Mutations in a nanobody directed at a DUF4314 domain-containing protein from Bacillales

Target sequence: MRVAKRISDEFKRKIEERKETFKSGARIVVVETIDDPTPLPKGLEGTVRFVDDIGSIHPIWDNGSTLAALLEDKIKLI

Starting nanobody (VHH) sequence: QVQLQESGGGLVQAGGSLRLSCAASGRTSSIYLMGWFRQAPGTEREFVAAIFIRSGTTYYADSVKGRFTISIDKAKNTVYLQMNSLKPEDTAVYYCAATAGRRGYGVFEYWGQGTQVTVSS

In silico complex, binder last:
């Protein structure tokens, strides 16, 4: 019988964890301002469309932006 | 719009070391993640290591953790893979890969042509 723990590598595990946390339709908030030429400020809320295979969240932000939140960005569920 | 070129592959004895380089050129200012993948004959391409360019955060496959180190020289837009304690199982073509922009589709969009690493017992 195979061991139930299936952490083959840290990167895949972090991506899968993010996919499980941030489901389509979930409400989210930016915890720390995301530095970009078009910044996403701390406190901006949005709705998750999906999480991609590199762990980036693709939302529609309430200000109309569709910028992805990278795996390293600080995002929380509301 | 981004080209990746690997170098540093070759033949090495088990227990030896090798350093791979991947130079990025073109519109590199939007690249946020670079990594290494490898593929041995008859197998699927597998993840080896990745680095987030801005934070320096790194990830490794369990099979290489503690033996391989990914690093970046931002001034040269070059990512390195230091491979120590090499095993025959590390024999593969190693590919550099990159993904760009918060406006993309979240795949590794850019790939090098690969460099052969052969570890003899």
């Amino acid at each position: 019988m195979r061991v139930a723990k299936r952490i083959s590598d840290e990167f895949k595990r972090k991506i899968e964890e993010r996919k499980e946390t941030f489901k389509s339709g979930a409400r989210i908030v930016v915890v720390e301002t995301i530095d970009d030429p078009t910044p996403l400020p701390k406190g901006l809320e949005g709705t998750v469309r999906f999480v991609d295979d590199i762990g980036s969240i693709h939302p529609i932000w309430d200000n109309g932006s569709t910028l992805a939140a990278l795996l390293e960005d600080k995002i929380k569920l509301i | 719009q981004v080209q990746l070129q690997e170098s540093g592959g070759g033949l090495v004895q088990a227990g030896g070391s090798l350093r791979l380089s991947c130079a990025a050129s073109g519109r590199t200012s939007s690249i946020y993640l670079m990594g290494w993948f490898r593929q041995a004959p008859g197998t699927e391409r597998e993840f080896v290591a990745a680095i987030f360019i801005r934070s320096g955060t790194t990830y490794y496959a369990d099979s290489v953790k503690g033996r391989f180190t990914i690093s970046i020289d931002k001034a040269k837009n070059t990512v390195y893979l230091q491979m120590n304690s090499l095993k025959p199982e590390d024999t593969a073509v190693y590919y550099c890969a990159a993904t760009a922009g918060r406006r993309g589709y979240g795949v590794f969009e850019y790939w090098g042509q690969g460099t052969q690493v052969t570890v003899s017992s």

The target site combined a helical patch (E10, F11, K14), strand residues (D52, S56, H58) and loops bearing D36, I54 and L67 to D73, mixing hydrophobic and acidic side chains. Residues are numbered sequentially along each chain, not by an antibody scheme. All structures and outcomes were computed rather than measured, each mutation's effect being inferred from a prediction of the complex. Every mutant was made from, and compared with, the best nanobody so far, called the parent.

With F52L/S55Q in CDR2, computed binding fell sharply. The parent's F52 had rested on target L71 and E72, while its S55 hydrogen-bonded to E72. The mutant could not be placed reliably, so the loss of the ring and the longer polar side chain both remained possible causes.

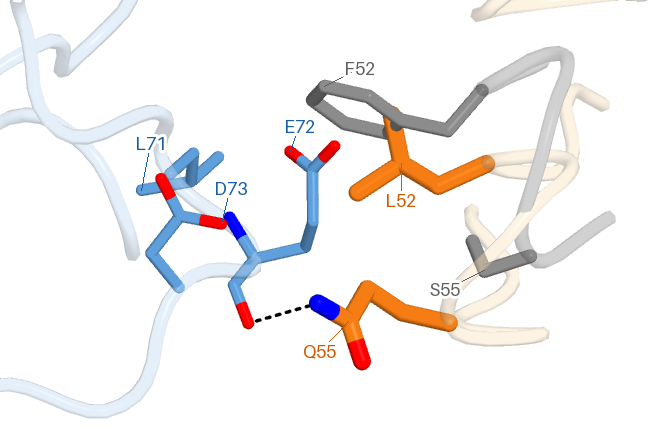
F52L/S55Q beside target L71, E72 and D73, with old side chains gray, new ones orange and target residues blue. Here and below, any dashes link polar atoms that lie close in one sampled model; a bond that most other predictions lack is treated as absent in the text.

Y59F/T99M was disfavored by the calculation. In CDR2, Y59 had lain against target E10, F11, K14 and L71; without the hydroxyl, F59 kept all but E10. In CDR3, M99 met target I54 as threonine had. The nanobody also shifted, gaining a backbone hydrogen bond to target S8 but pulling its F108 off target I54, which complicated attribution.

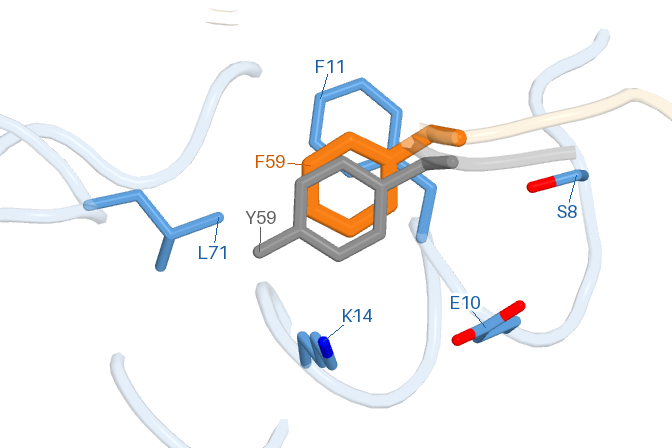
Y59F near target S8, E10, F11, K14 and L71.

Predicted affinity was much lower for Y59S/R103K/G104N, which had no dependable pose. Serine removed the ring covering the target's helical patch. In CDR3, lysine kept the charge but not the shape of R103, which had paired with target D36, and asparagine replaced a flexible glycine near target H58.

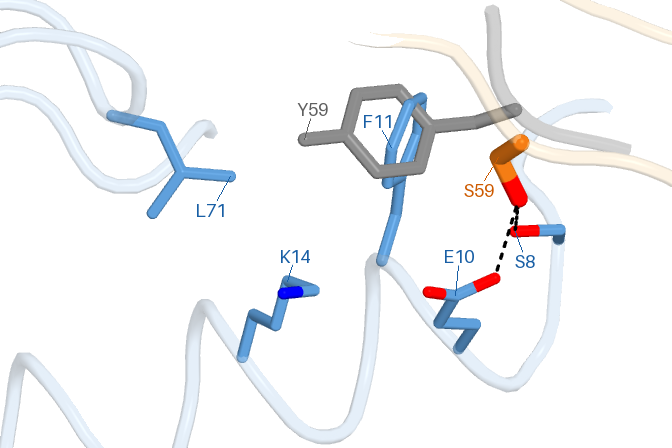
Y59S near target S8, E10, F11, K14 and L71.

F52Y/S55L/F108R was expected to be a far weaker binder, and its placement was uncertain. Tyrosine retained the ring at 52, but leucine could not reproduce the S55 side-chain hydrogen bond to target E72. Arginine also put a charge where F108 of CDR3 had met hydrophobic target F11 and I54, plausibly a poor match.

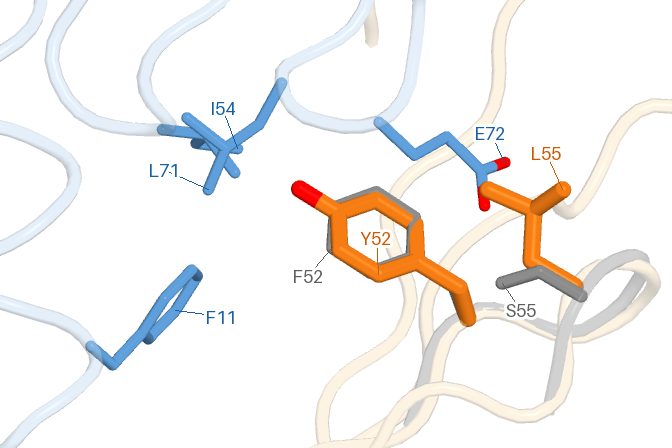
F52Y/S55L laid onto the parent's pose, with target F11, I54, L71 and E72.

Computed binding dropped steeply with F52L/G106Y/V107L, leaving no credible complex. The CDR2 ring was again removed, while two CDR3 residues that had only grazed the target around I54 were enlarged. Either lost packing or crowding could have been responsible.

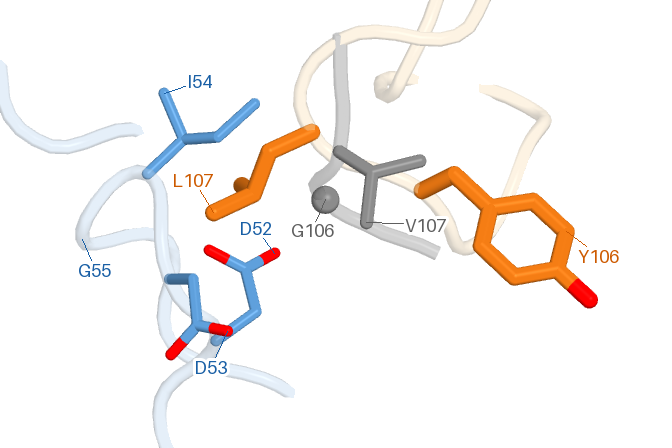
G106Y/V107L laid onto the parent's pose, with target D52, D53, I54 and G55.

The calculation strongly disfavored A50Y/G104Y and gave no settled pose. A50 in CDR2 had sat against target F11, and G104 had brushed target H58. One or both sites may have lacked room for a tyrosine.

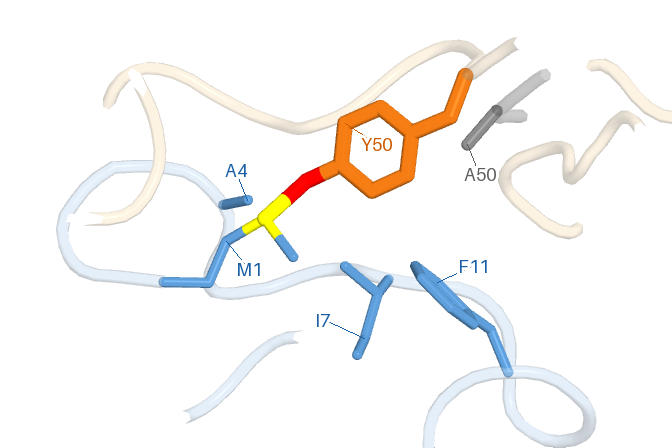
A50Y near target M1, A4, I7 and F11.

For S55T/R103N/F108Y, predicted affinity was lower. T55 preserved the hydrogen bond to target E72, but neutral N103 gave up the salt bridge to target D36 and scarcely reached L67. Y108 stayed on target I54 but left F11, as did nanobody A50, so reduced cover of that hydrophobic ring may have contributed.

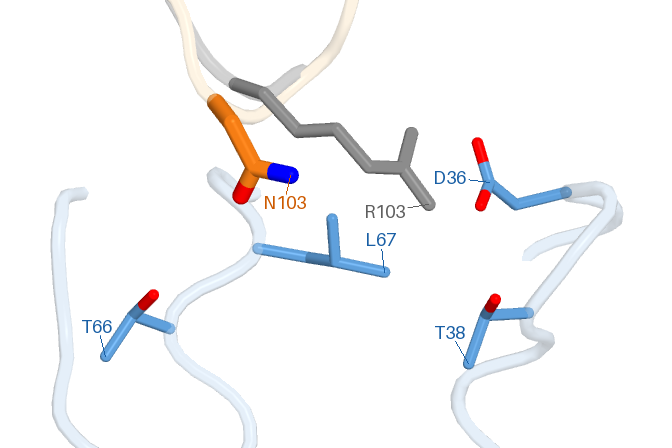
R103N near target D36, T38, T66 and L67.

Y32L/Y59F/R102K sent computed binding far down, with no reliable pose. Y32 in CDR1 had packed against target L70. R102 in CDR3 had lain on target I34, D36 and L70, hydrogen-bonded to the A68 backbone and formed a salt bridge with D73. Lysine, lacking arginine's flat, multiple-donor group, might not sustain that network, although both tyrosines had changed too.

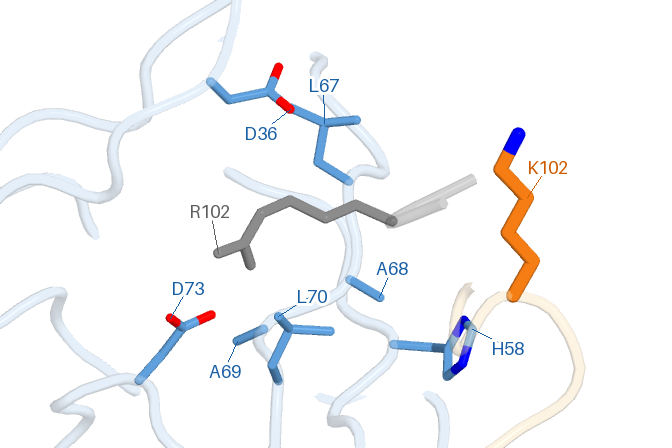
R102K laid onto the parent's pose, with target D36, H58, L67 to L70 and D73.

Y32I/S55N/F108I was likewise strongly disfavored and could not be positioned with confidence. Branched aliphatic side chains replaced the rings that had met target L70, F11 and I54, and asparagine altered the partner of target E72. Hydrophobic character alone at 32 and 108 may have been insufficient.

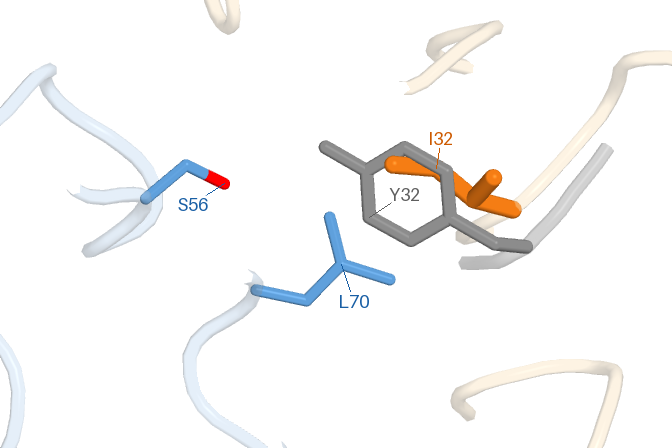
Y32I near target S56 and L70.

With F52Y/T99V/R103D, computed binding went up, and this mutant became the parent. Y52 added target L70 to its packing on L71 and E72. V99 stayed on target I54, exchanging threonine's hydroxyl for a methyl suited to that nonpolar neighbor. D103 lost the salt bridge to target D36, which therefore seemed dispensable at this position. Elsewhere, nanobody S55 gained a backbone hydrogen bond to target E72, and Y105 of CDR3 settled on target F50 and D52. No single mutation could be credited, but the earlier loss with F52Y now seemed attributable to its companions.

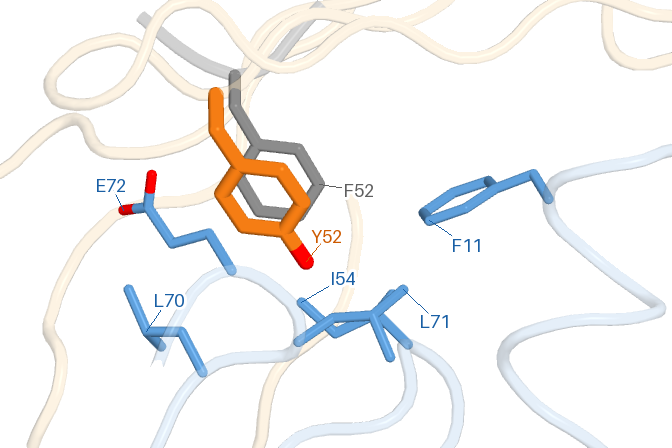
F52Y near target F11, I54, L70, L71 and E72.

Predicted affinity fell greatly with R102Q/Y105N, for which no trustworthy pose emerged. In this parent, R102 had formed salt bridges with both target D36 and D73, which neutral glutamine could not do. Asparagine also removed the Y105 ring, which had packed on target F50, D52 and D53 while the residue hydrogen-bonded to D53.

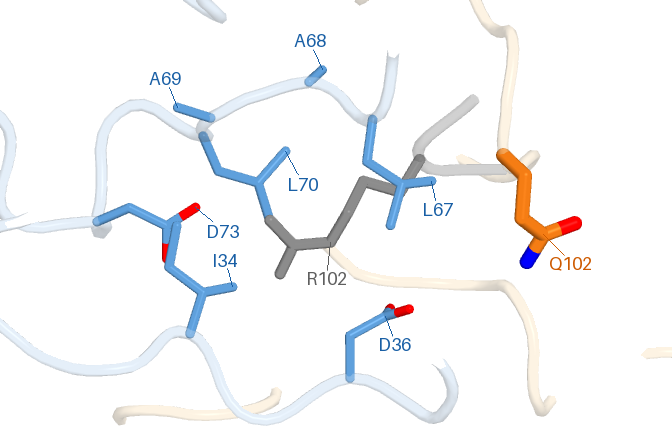
R102Q laid onto the parent's pose, with target I34, D36, L67 to L70 and D73.

Y52A/G104N was expected to bind much more weakly, and its placement was unresolved. Alanine could hardly cover target L70, L71 and E72 as tyrosine had. The loss of glycine 104 may also have restricted the conformation of CDR3.

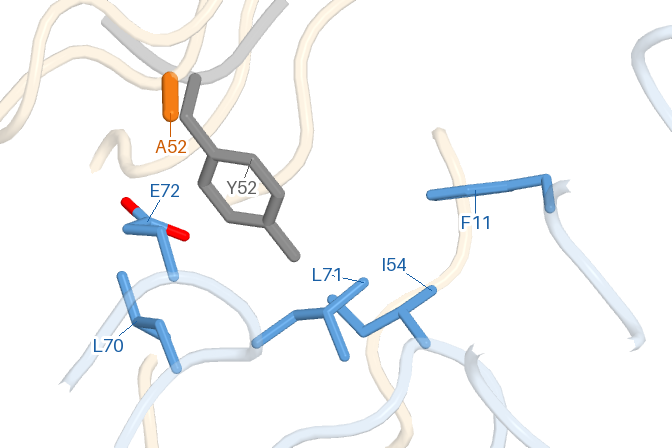
Y52A near target F11, I54, L70, L71 and E72.

Computed binding went down with S55H/Y105Q. H55 still touched target E72 but lost both of serine's hydrogen bonds, although nanobody T57 picked one up. Q105 only skimmed target D52, abandoning the tyrosine's contacts. Backbone hydrogen bonds from nanobody R102 to target A68 and from G106 to target D52 were also lost.

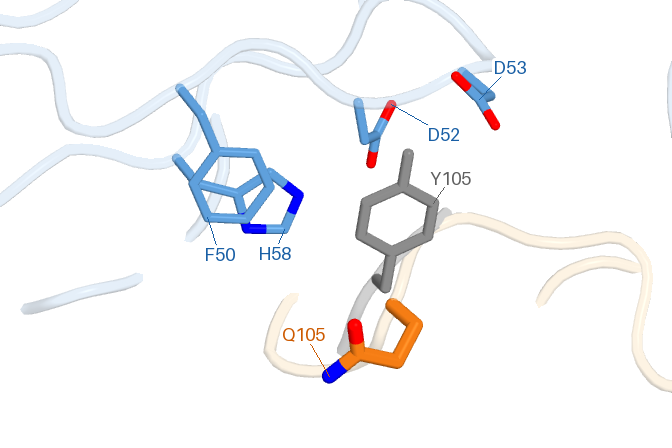
Y105Q near target F50, D52, D53 and H58.

S29F/Y105P was favored by the calculation and was carried forward as the parent. Position 29 in CDR1 made no lasting target contact before or after. P105 gave up the tyrosine's packing and hydrogen bonds, and G106 lost its bond to target D52, while R102 regained packing on target D36. These contacts did not readily explain the gain. Proline might have stiffened CDR3 in a useful shape, but neither mutation was tested alone. Losing the Y105 contacts was thus unlikely to be the whole explanation for the declines with N105 and Q105.

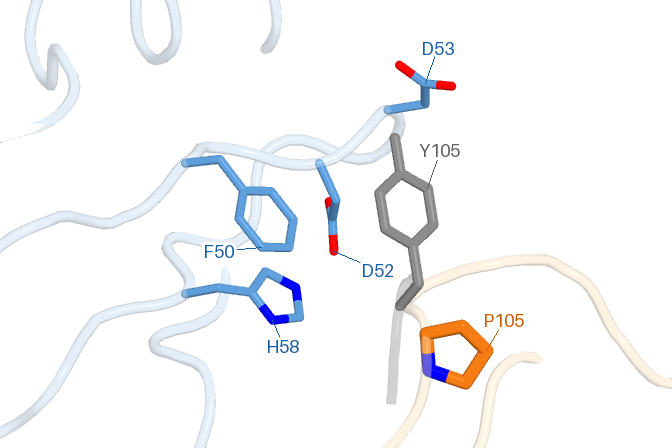
Y105P near target F50, D52, D53 and H58.

R54G/S55I/D103R was expected to be a weaker binder. Nanobody position 54 remained marginal to the interface. I55 kept the backbone hydrogen bond to target E72 but lost the side-chain one, with T57 again supplying a bond. The restored R103 packed on target L67 without recovering its salt bridge, and R102 lost its hold on target D36, perhaps disturbed by the adjacent positive charge.

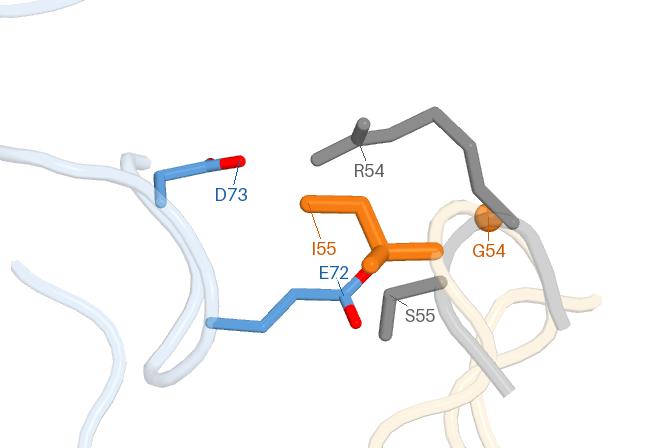
S55I/R54G near target E72 and D73.

Predicted affinity was far lower with P105H/G106I. H105 made no persistent contact, whereas I106 reached target I54, S56, H58 and A68, and framework F47 gained contacts with target R6 to S8. The added contacts did not account for the decline; replacing both proline and glycine may have distorted the loop.

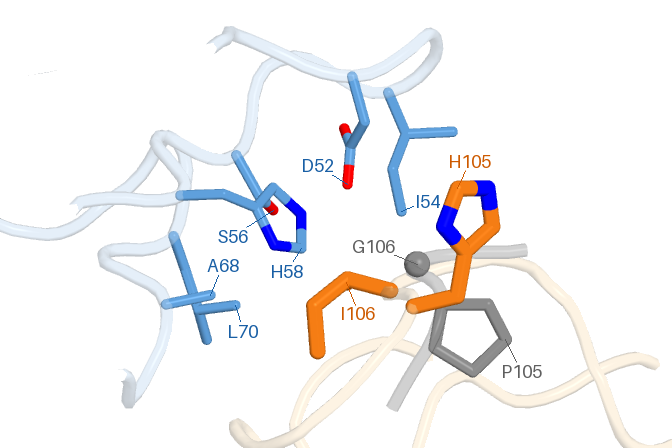
G106I/P105H near target D52, I54, S56, H58, A68 and L70.

V99L/G106H was heavily disfavored by the calculation. Despite its length, L99 barely reached target I54, on which valine had packed. H106 gained nothing over glycine near target D52 and I54, and a new hydrogen bond from framework D62 to the target D9 backbone did not compensate. Together with T99M, this suggested that a compact, β-branched residue suited position 99.

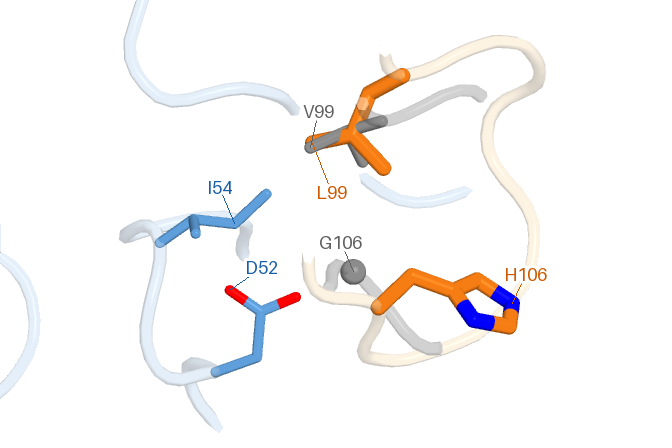
G106H/V99L near target D52 and I54.

A50I/Y52H/D103F lowered computed binding markedly and yielded no convincing pose. Histidine offered target L71 and E72 a smaller, more polar ring than tyrosine. Bulky side chains also replaced nanobody A50 and D103, which had lightly touched target F11 and L67, respectively. Their separate effects were unknown.

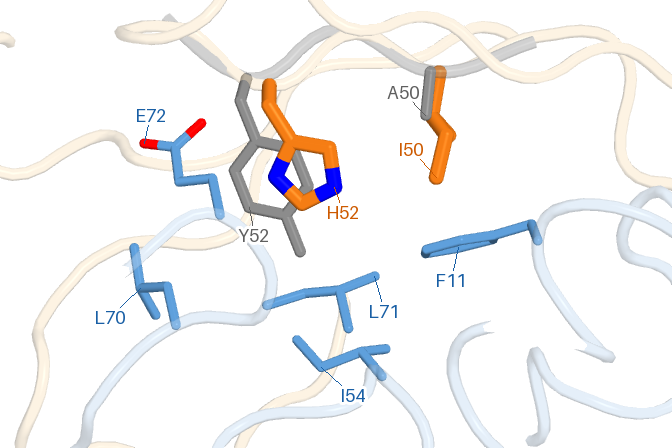
Y52H/A50I near target F11, I54, L70, L71 and E72.

The best design overall carried S29F/F52Y/T99V/R103D/Y105P. It had a confidently modelled interface and a predicted affinity far above that of the starting nanobody.

Final sequence: QVQLQESGGGLVQAGGSLRLSCAASGRTFSIYLMGWFRQAPGTEREFVAAIYIRSGTTYYADSVKGRFTISIDKAKNTVYLQMNSLKPEDTAVYYCAAVAGRDGPGVFEYWGQGTQVTVSS

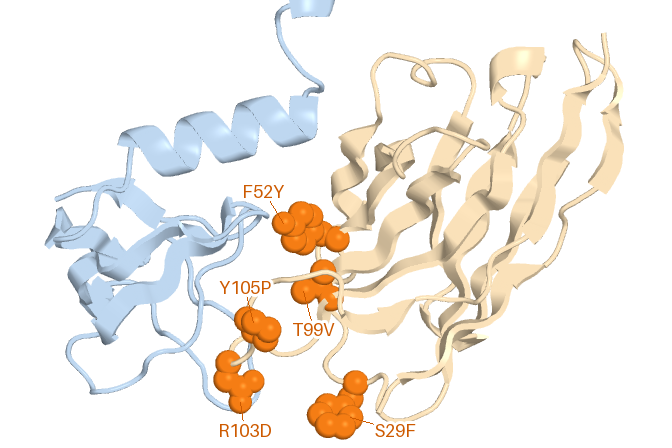
The final complex, with the target pale blue, the nanobody pale orange and the mutated side chains as orange spheres.

The predictions favored aromatic nanobody residues over the target's hydrophobic patches: Y32 on I54 and L70, F47 on F11, Y52 on L71 and E72, and Y59 along the helical patch. Compact V99 suited target I54. The acidic surface was best met by nanobody R102, bridging target D36 and D73 and bonding to the A68 backbone, by a small hydrogen-bonding serine at 55 facing target E72, and by K65 paired with target E10. A second arginine at 103 was unnecessary, and proline was accommodated at 105. Mutants that enlarged nanobody A50, G104 or G106, lengthened residue 99, shrank the ring at 52, or replaced Y32, S55, Y59, R102 or F108 were all disfavored. Because mutations always came in groups, these preferences remained inferences about individual positions.